# Reworking a minibinder against an Rrf2 family regulator

The surface covered by this binder was a mostly helical patch on an Rrf2 family transcriptional regulator from Bacteroidota. It combined tyrosines and other hydrophobic side chains with lysines and short polar loops. The 75-residue minibinder lay across it mainly with its second and third helices.

Target sequence: MKVNTKIRYGLRTMIEIADCQHNEGILQKDIADKQQISVKYLDYIIGALKLKGLIRNVGGRGSGYVLAKPASEITMLDIYTAFEPVMVVQCISDESFCERTSLCCKANLYWKHFHKQFVKILSDSNLEQIMQETKEDCAICV

Starting binder: HRERVEAYERILARADSLPGIDPFIQRMIDDAKAELRRIQATGGKLSPEDEAEERKFLMMLKANLDDRQEELEAQ

Predicted structure:
């Protein structure tokens, strides 16, 4: 399990939007400039976040972006699942895939417990907490 | 012109070789296929600014394909 490129830039995009103090939001091109990434690529990121209901345009096409709901209500799970489901092993994600003996069932139970805990970690983290943790001058290289 | 076509062909061939591409990445691939067809049909020129943007986009598509390849290799 790892946080891949799209999820990583999805989180960065959410942080930039949440950090913007203006009622008019932050323009897509300004997000791309701050993150030094392709505007075209960012368009795919923004599309996924909008579809998940995490961000919205302030006005019509070309307007800035704002959060669609309070930062405290946007979890890391929401951001993660905007791009892909949380999967640990294929067997626990598709029960029809694994119809095995009692040994397989015991291993499957362990992975179900692991998956549940990972989902809990993601749901316990929200954007407000993440923003609070990054307000101190951050030396973390992303 | 030929450099643009070669860049798209290289990344799209790589994409075809990877199983389990998710819908997010697939949209980027489909758009890249459409752009390759447009280049081949028109030979279109890009301004230096648009060329730089295209390179950035292809780099990001490559990064997403690298993620998928690493997932497969970790199995």
């Amino acid at each position: 399990m790892k946080v891949n490129t799209k999820i990583r830039y999805g989180l960065r995009t959410m942080i930039e939007i949440a950090d913007c103090q203006h009622n008019e939001g932050i323009l897509q091109k300004d997000i791309a400039d701050k993150q030094q990434i392709s505007v075209k690529y960012l368009d795919y990121i923004i599309g996924a976040l909008k579809l998940k209901g995490l961000i919205r345009n302030v006005g019509g096409r070309g307007s800035g972006y704002v959060l669609a709901k309070p930062a405290s209500e946007i979890t890391m799970l929401d951001i993660y699942t905007a791009f892909e489901p949380v999967m640990v092993v294929q067997c626990i994600s598709d029960e029809s895939f694994c119809e095995r003996t009692s040994l397989c069932c015991k291993a499957n139970l362990y992975w179900k417990h692991f998956h549940k805990q990972f989902v809990k970690i993601l749901s316990d983290s929200n954007l407000e907490q993440i923003m609070q943790e990054t307000k101190e001058d951050c030396a973390i290289c992303v | 012109h030929r450099e643009r076509v070669e860049a798209y062909e290289r990344i799209l061939a790589r994409a075809d070789s990877l199983p389990g591409i998710d819908p997010f990445i697939q949209r980027m691939i489909d758009d890249a296929k459409a752009e390759l067809r447009r280049i081949q049909a028109t030979g279109g020129k890009l301004s230096p600014e648009d060329e730089a943007e295209e390179r950035k986009f292809l780099m990001m598509l490559k990064a997403n394909l690298d993620d998928r390849q690493e997932e497969l290799e970790a199995q």

Every structure and effect described here came from computer prediction, not from measurement. Each variant was made from the best design so far, called the template, and all replacements were in the binder.

## 1. N64K

N64, on the binder's third helix, rested against target Y41 and hydrogen-bonded to it. N64K left the design a far weaker predicted binder. The variant could not be placed reliably on the target, so its contacts were unknown. A long, positive side chain may have been unwelcome so near target K6. The starting design remained the template.

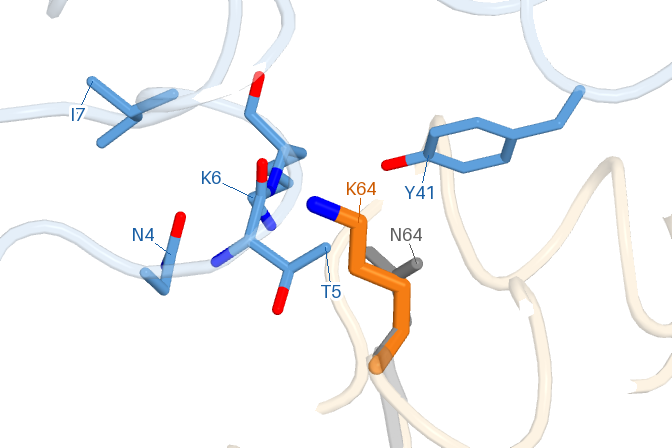
N64K laid onto the earlier design's pose, with the old side chain gray, the new one orange, and target residues including T5, K6 and Y41 blue. Throughout, dashed lines are the polar contacts of just the one model drawn; a bond that most other predictions lack is treated as absent in the text.

## 2. R27H/K56L

Binder R27, on helix 2, leaned on target Y44, while K56, on helix 3, touched target S38. The predicted effect of R27H/K56L was that binding got much weaker. No trustworthy binding mode emerged. Both replacements exchanged a long, charged side chain for a shorter one, so lost reach or charge could have mattered, but neither could be singled out. Both were dropped.

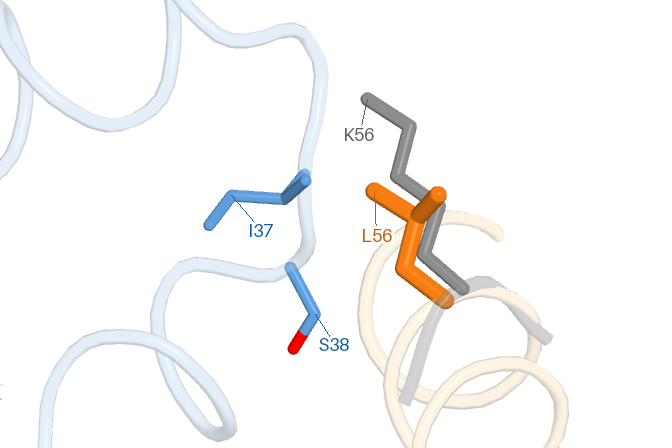
K56L laid onto the earlier design's pose, beside target I37 and S38.

## 3. F24Y/E71G

F24, on binder helix 2, nestled among target K6, Y41, Y44, I45, A48 and F83. Binder E71, on helix 3, lay near the like-charged target E84. Predicted affinity for F24Y/E71G was severely compromised, and the modelled placement was uncertain. A hydroxyl is costly to bury in a greasy pocket, and glycine destabilizes helices, so either replacement could have been responsible. The template was unchanged.

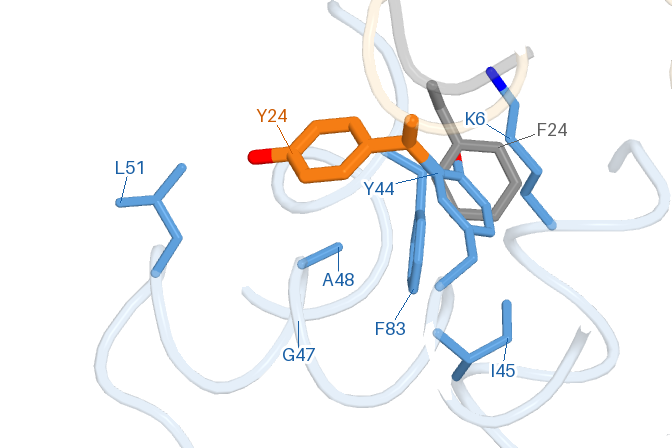
F24Y with target residues including K6, Y44, I45, A48 and F83.

## 4. K56R

This variant changed only K56, the helix 3 residue lying against target S38. K56R made the design a stronger binder in the prediction. The arginine still touched S38, and elsewhere binder D67 lost its salt bridge to target K2, so the contacts did not explain the gain. Arginine's broad, flat tip may simply have suited this loop better. K56R was carried into the template.

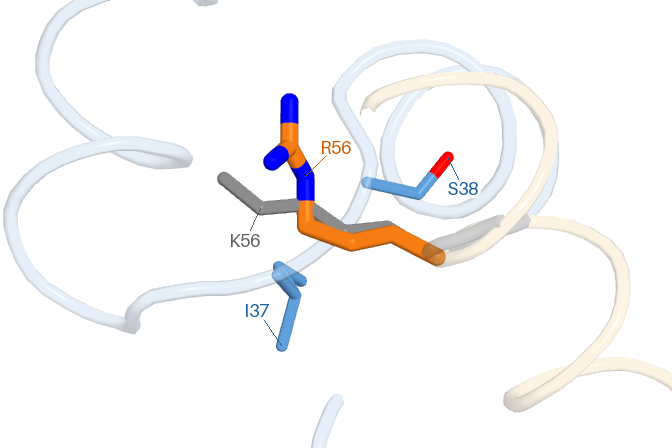
K56R next to target I37 and S38.

## 5. F57Q/M60Y

On binder helix 3, F57 lay against target K40, Y41 and Y44, and M60 against target Y9 and Y41. With F57Q/M60Y, binding was expected to get much weaker. There was no dependable complex to inspect. Glutamine may have removed useful aromatic cover from the target's tyrosines, or the rigid ring at 60 may have crowded its site. Neither replacement was kept.

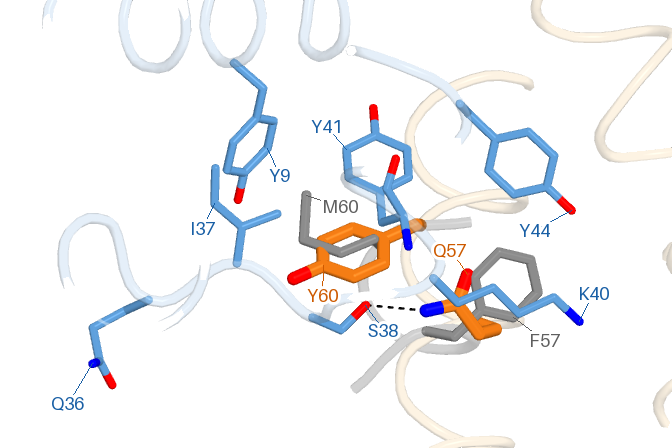
F57Q/M60Y with target residues including Y9, K40, Y41 and Y44.

## 6. M28A

Binder M28 reached from helix 2 to target Y41 and Y44. Computed affinity for M28A fell sharply. Alanine retained only the Y44 contact, and binder F24 also lost touch with Y41, although M60 picked up target I37. The methionine had probably filled space between the helix and the tyrosines that a methyl group could not. The template kept M28.

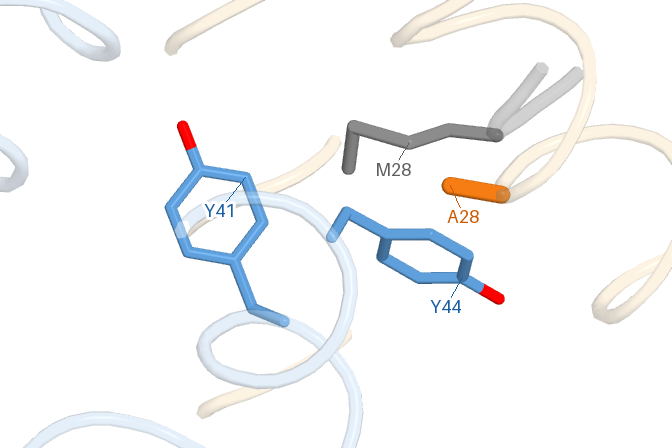
M28A facing target Y41 and Y44.

## 7. N64D

Binder N64, the helix 3 hydrogen-bond partner of target Y41, was exchanged for its acidic counterpart. N64D yielded a stronger predicted binder. Aspartate kept both the packing and the hydrogen bond with Y41 and added a bond to the backbone of target K6. Binder M60 gained target I37 and S38, and A63 reached target T5, while F24 lost Y41.

Target K6 sat near the start of a helix, where exposed backbone NH groups favor negative charge. That preference would fit both this result and the poor showing of lysine at 64. The template now carried K56R/N64D.

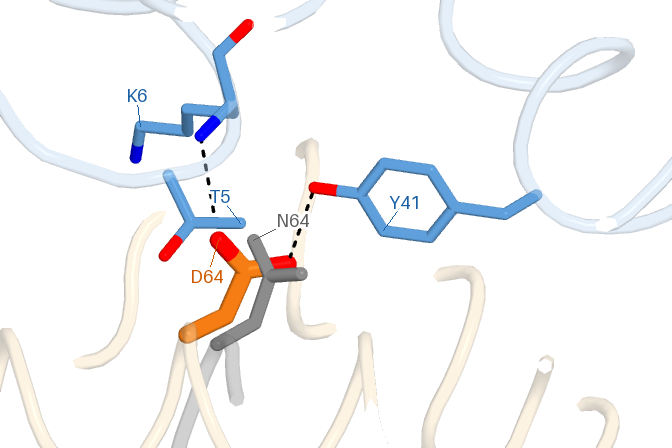
N64D beside target T5, K6 and Y41.

## 8. M60Q

In this template, M60 on helix 3 contacted target I37, S38 and Y41. The modelled effect of M60Q was that binding got neither stronger nor weaker. Glutamine lay against target Y9, I37 and Y41 and hydrogen-bonded to the backbone of Q36 and S38. Meanwhile, binder E53 lost its hydrogen bond to S38, and D64 lost its bond to the K6 backbone. The gains and losses may have cancelled, and the template stayed as it was.

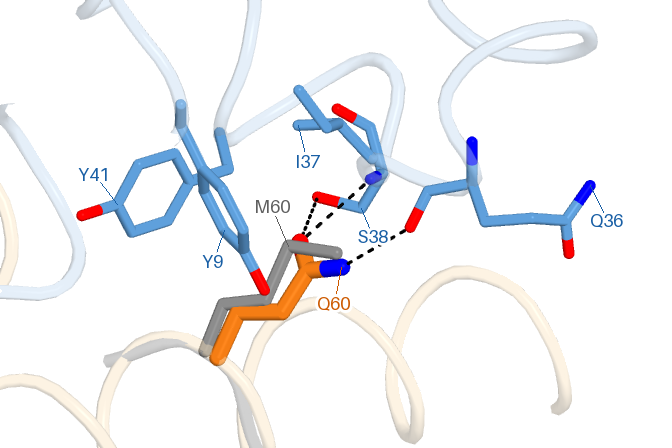
M60Q among target Y9, Q36, I37, S38 and Y41.

## 9. M60L

The same methionine, next to target I37, S38 and Y41, was replaced with a branched hydrophobic residue. Predicted affinity for M60L was essentially unaltered. Leucine touched target Y9 and Y41. Methionine, glutamine and leucine all reached Y41, suggesting that a medium-sized side chain covering that ring was sufficient here, whatever its polarity. M60L was not adopted.

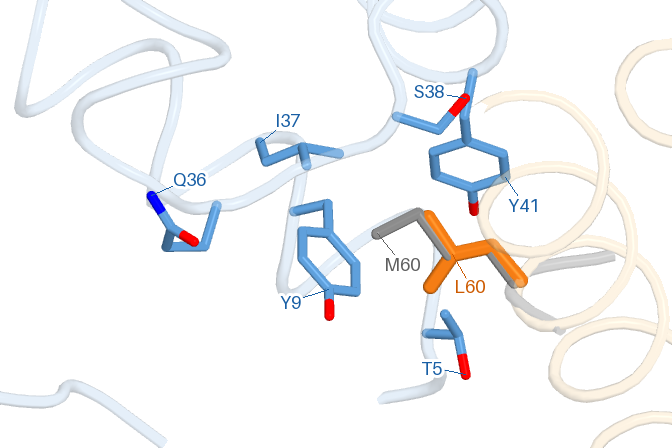
M60L with target residues including Y9, I37, S38 and Y41.

## 10. A63R

Binder A63, on helix 3, touched target T5. A63R left the design about as good a binder in the model. The much larger arginine also contacted only T5, so its charged end apparently found no partner and caused no obstruction. The template retained alanine.

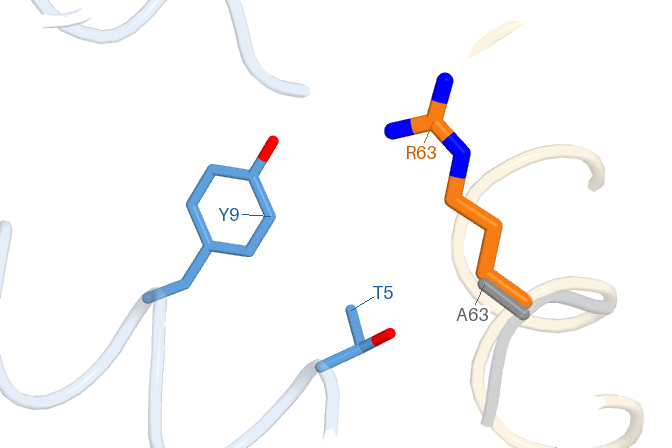
A63R near target T5 and Y9.

## 11. M28W

This replacement put a large aromatic ring where M28, on helix 2, met target Y41 and Y44. The expected effect of M28W was that binding got far weaker. Tryptophan touched both tyrosines and also target K40. However, binder F24 lost target I45, F57 lost Y44, and D64 lost its bond to the K6 backbone.

The bulky ring probably pushed neighboring side chains out of position. Together with M28A, this suggested a space that had to be filled but was easily overfilled. M28 stayed.

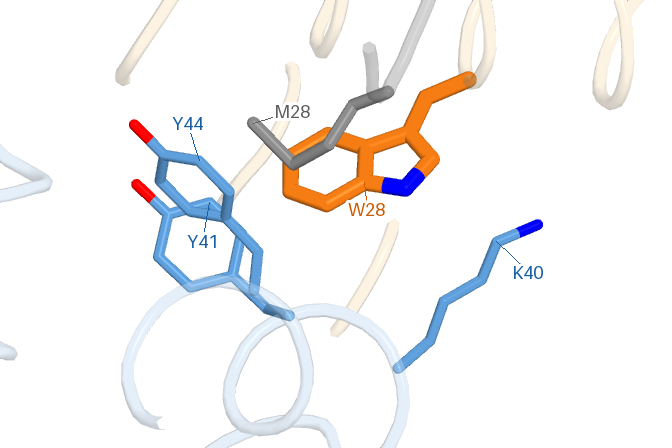
M28W against target K40, Y41 and Y44.

## 12. E53D/M60Q

Binder E53, on helix 3, touched target S38 and V39 and hydrogen-bonded to S38 and the backbone of V39 and K40. Further along that helix, M60 lay on target I37, S38 and Y41. Predicted affinity for E53D/M60Q was improved.

Aspartate kept the backbone bonds to V39 and K40 but not the bond to S38, and glutamine again bonded to the backbone of Q36 and S38. Binder F24 regained target Y41 and R56 spread onto Q36 and I37, while D64 lost its bond to K6.

M60Q alone had been neutral on this template, which pointed to E53D, either by itself or in cooperation with glutamine. The shorter acid may have capped the target helix beginning at V39 while letting the binder sit closer. Both replacements joined the template.

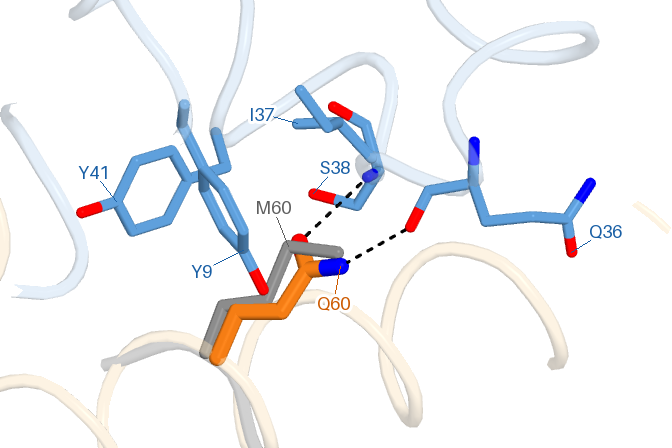
M60Q, from the E53D/M60Q variant, with target Y9, Q36, I37, S38 and Y41.

## 13. F24A/D67E

Binder F24 filled the hydrophobic pocket around target Y44, I45 and F83. D67, on helix 3, touched target N4, hydrogen-bonded to the side chain and backbone of T5, and in this template again formed a salt bridge with K2. F24A/D67E produced a much weaker predicted binder.

Alanine made no lasting contact with the target. Glutamate preserved the T5 bonds but lacked the salt bridge, and binder F57 and A63 lost target Y44 and T5, respectively. The emptied pocket seemed the likelier cause, though the pairing left that unproven. Neither replacement went forward.

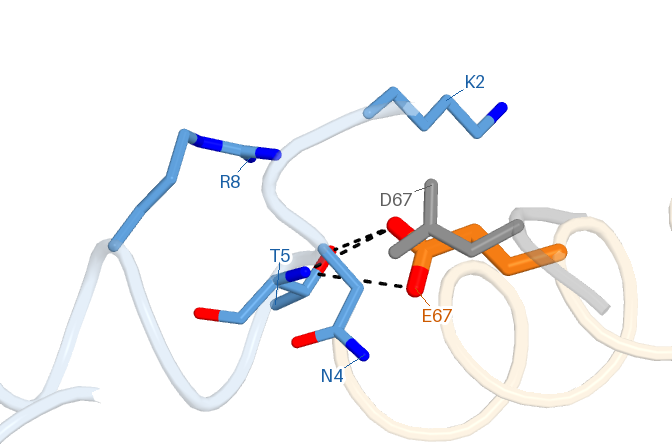
D67E beside target K2, N4, T5 and R8.

## 14. M28I/D53T

M28, on helix 2, contacted target Y41 and Y44, while D53, on helix 3, held the backbone of target V39 and K40. Binding was predicted to get far weaker with M28I/D53T.

Isoleucine still reached both tyrosines. Threonine touched K40 and bonded to target S38 through its own backbone, but the helix-capping bonds were gone. Binder F24 also lost target Y41, and R56 lost Q36. The missing cap, the stiffer beta-branched side chains, or both could account for the drop. The template was retained.

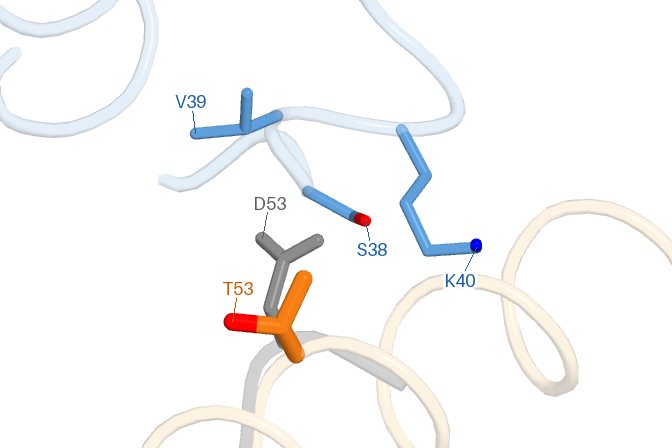
D53T next to target S38, V39 and K40.

## 15. F24L/D53N

Binder F24 contacted target K6, Y41, Y44, I45, A48 and F83, and D53 capped the helix at target V39 and K40. Modelled affinity for F24L/D53N was heavily compromised.

Leucine reached only Y44 and F83, and asparagine merely grazed S38 and V39. New contacts from binder Q60 to target S38 and from D64 to T5 did not compensate. Although chemically conservative, the pair removed both an aromatic ring and a negative charge, and either loss could have been costly. Both replacements were discarded.

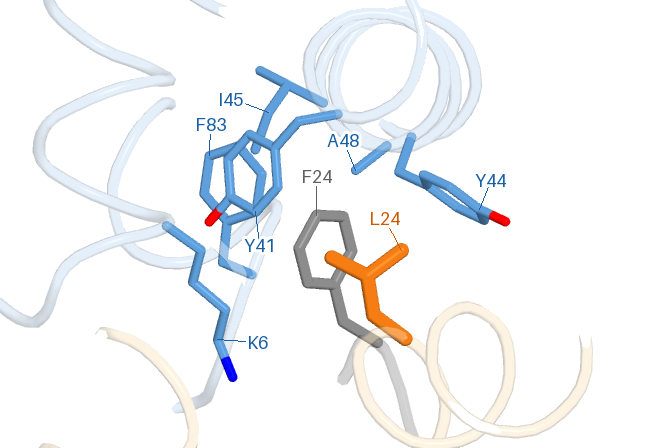
F24L among target K6, Y41, Y44, I45, A48 and F83.

## 16. D67L/E71D

Toward the end of helix 3, binder D67 engaged target K2, N4 and T5, and E71 sat close to target E84. D67L/E71D left a design expected to bind more weakly.

Leucine lay against K2 and N4 without the salt bridge or hydrogen bonds, and D71 had no consistent target partner. Binder D64 gained a hydrogen bond to T5, but A63 lost T5 and F24 lost target A48. Any relief of repulsion at 71 was perhaps outweighed by the polar bonds lost at 67. The template did not change.

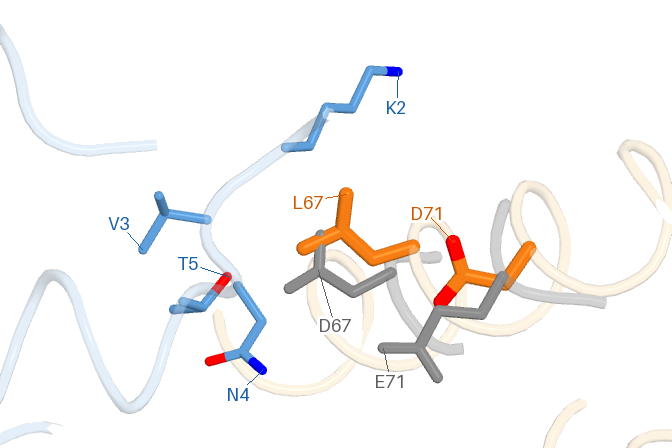
D67L/E71D with target K2, V3, N4 and T5.

## 17. D31V

Binder D31, on helix 2, hydrogen-bonded to target Y44. The predicted effect of D31V was that binding got weaker. Valine only brushed Y44, binder F57 lost that tyrosine, and R56 lost target Q36. The aspartate's hydrogen bond may have held Y44 in place for the surrounding hydrophobic side chains, which valine could not do. D31 was kept.

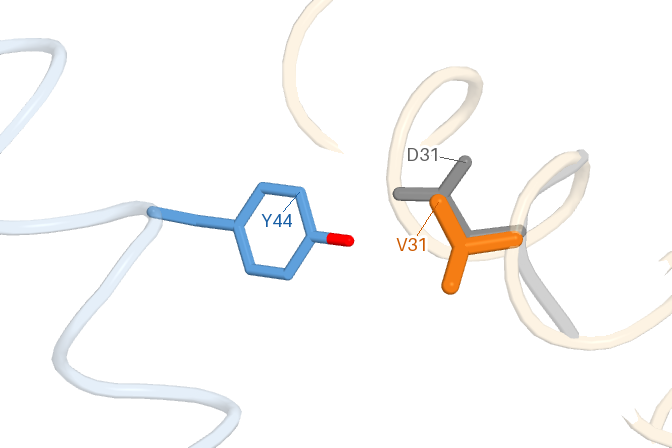
D31V beside target Y44.

## The best design and what the target favored

The best design was variant 12, which carried E53D/K56R/M60Q/N64D. Its predicted binding was far better than that of the starting design, and its interface was modelled with confidence.

Final binder: HRERVEAYERILARADSLPGIDPFIQRMIDDAKAELRRIQATGGKLSPEDEADERRFLMQLKADLDDRQEELEAQ

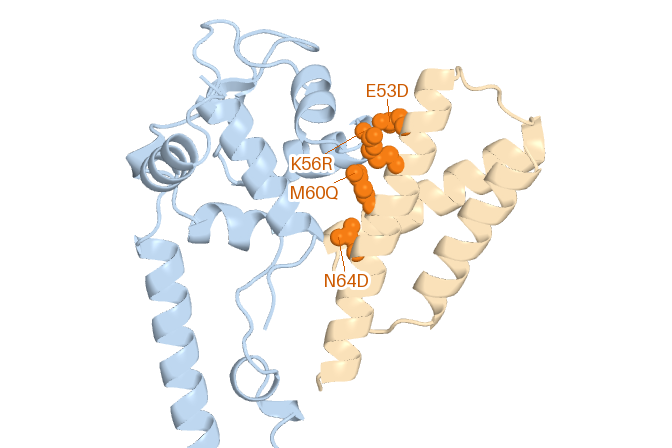
The whole final complex, with the target pale blue, the binder pale orange, and the side chains that differ from the start as orange spheres.

The predictions favored a hydrophobic center built around target Y41 and Y44. On the binder, that meant phenylalanine at 24, a flexible, medium-sized methionine at 28 and phenylalanine at 57, with aspartate at 31 to hydrogen-bond to Y44. Positions 28 and 31 were tested alone, whereas the case for 24 and 57 rested on contacts and paired replacements.

Around that center, the predictions favored short acids near the starts of the target's helices: D53 by target V39 and K40, and D64 and D67 by target T5 and K6, with D64 the most directly supported. Arginine was preferred to lysine at 56. Position 60 accepted methionine, leucine or glutamine, and 63 accepted alanine or arginine.

The changes to avoid, by these predictions, were a very small or very bulky residue at 28, lysine at 64, and loss of the hydrogen bond at 31. Every variant that replaced F24 or F57, or removed the acid at 53 or 67, was also predicted to bind more weakly.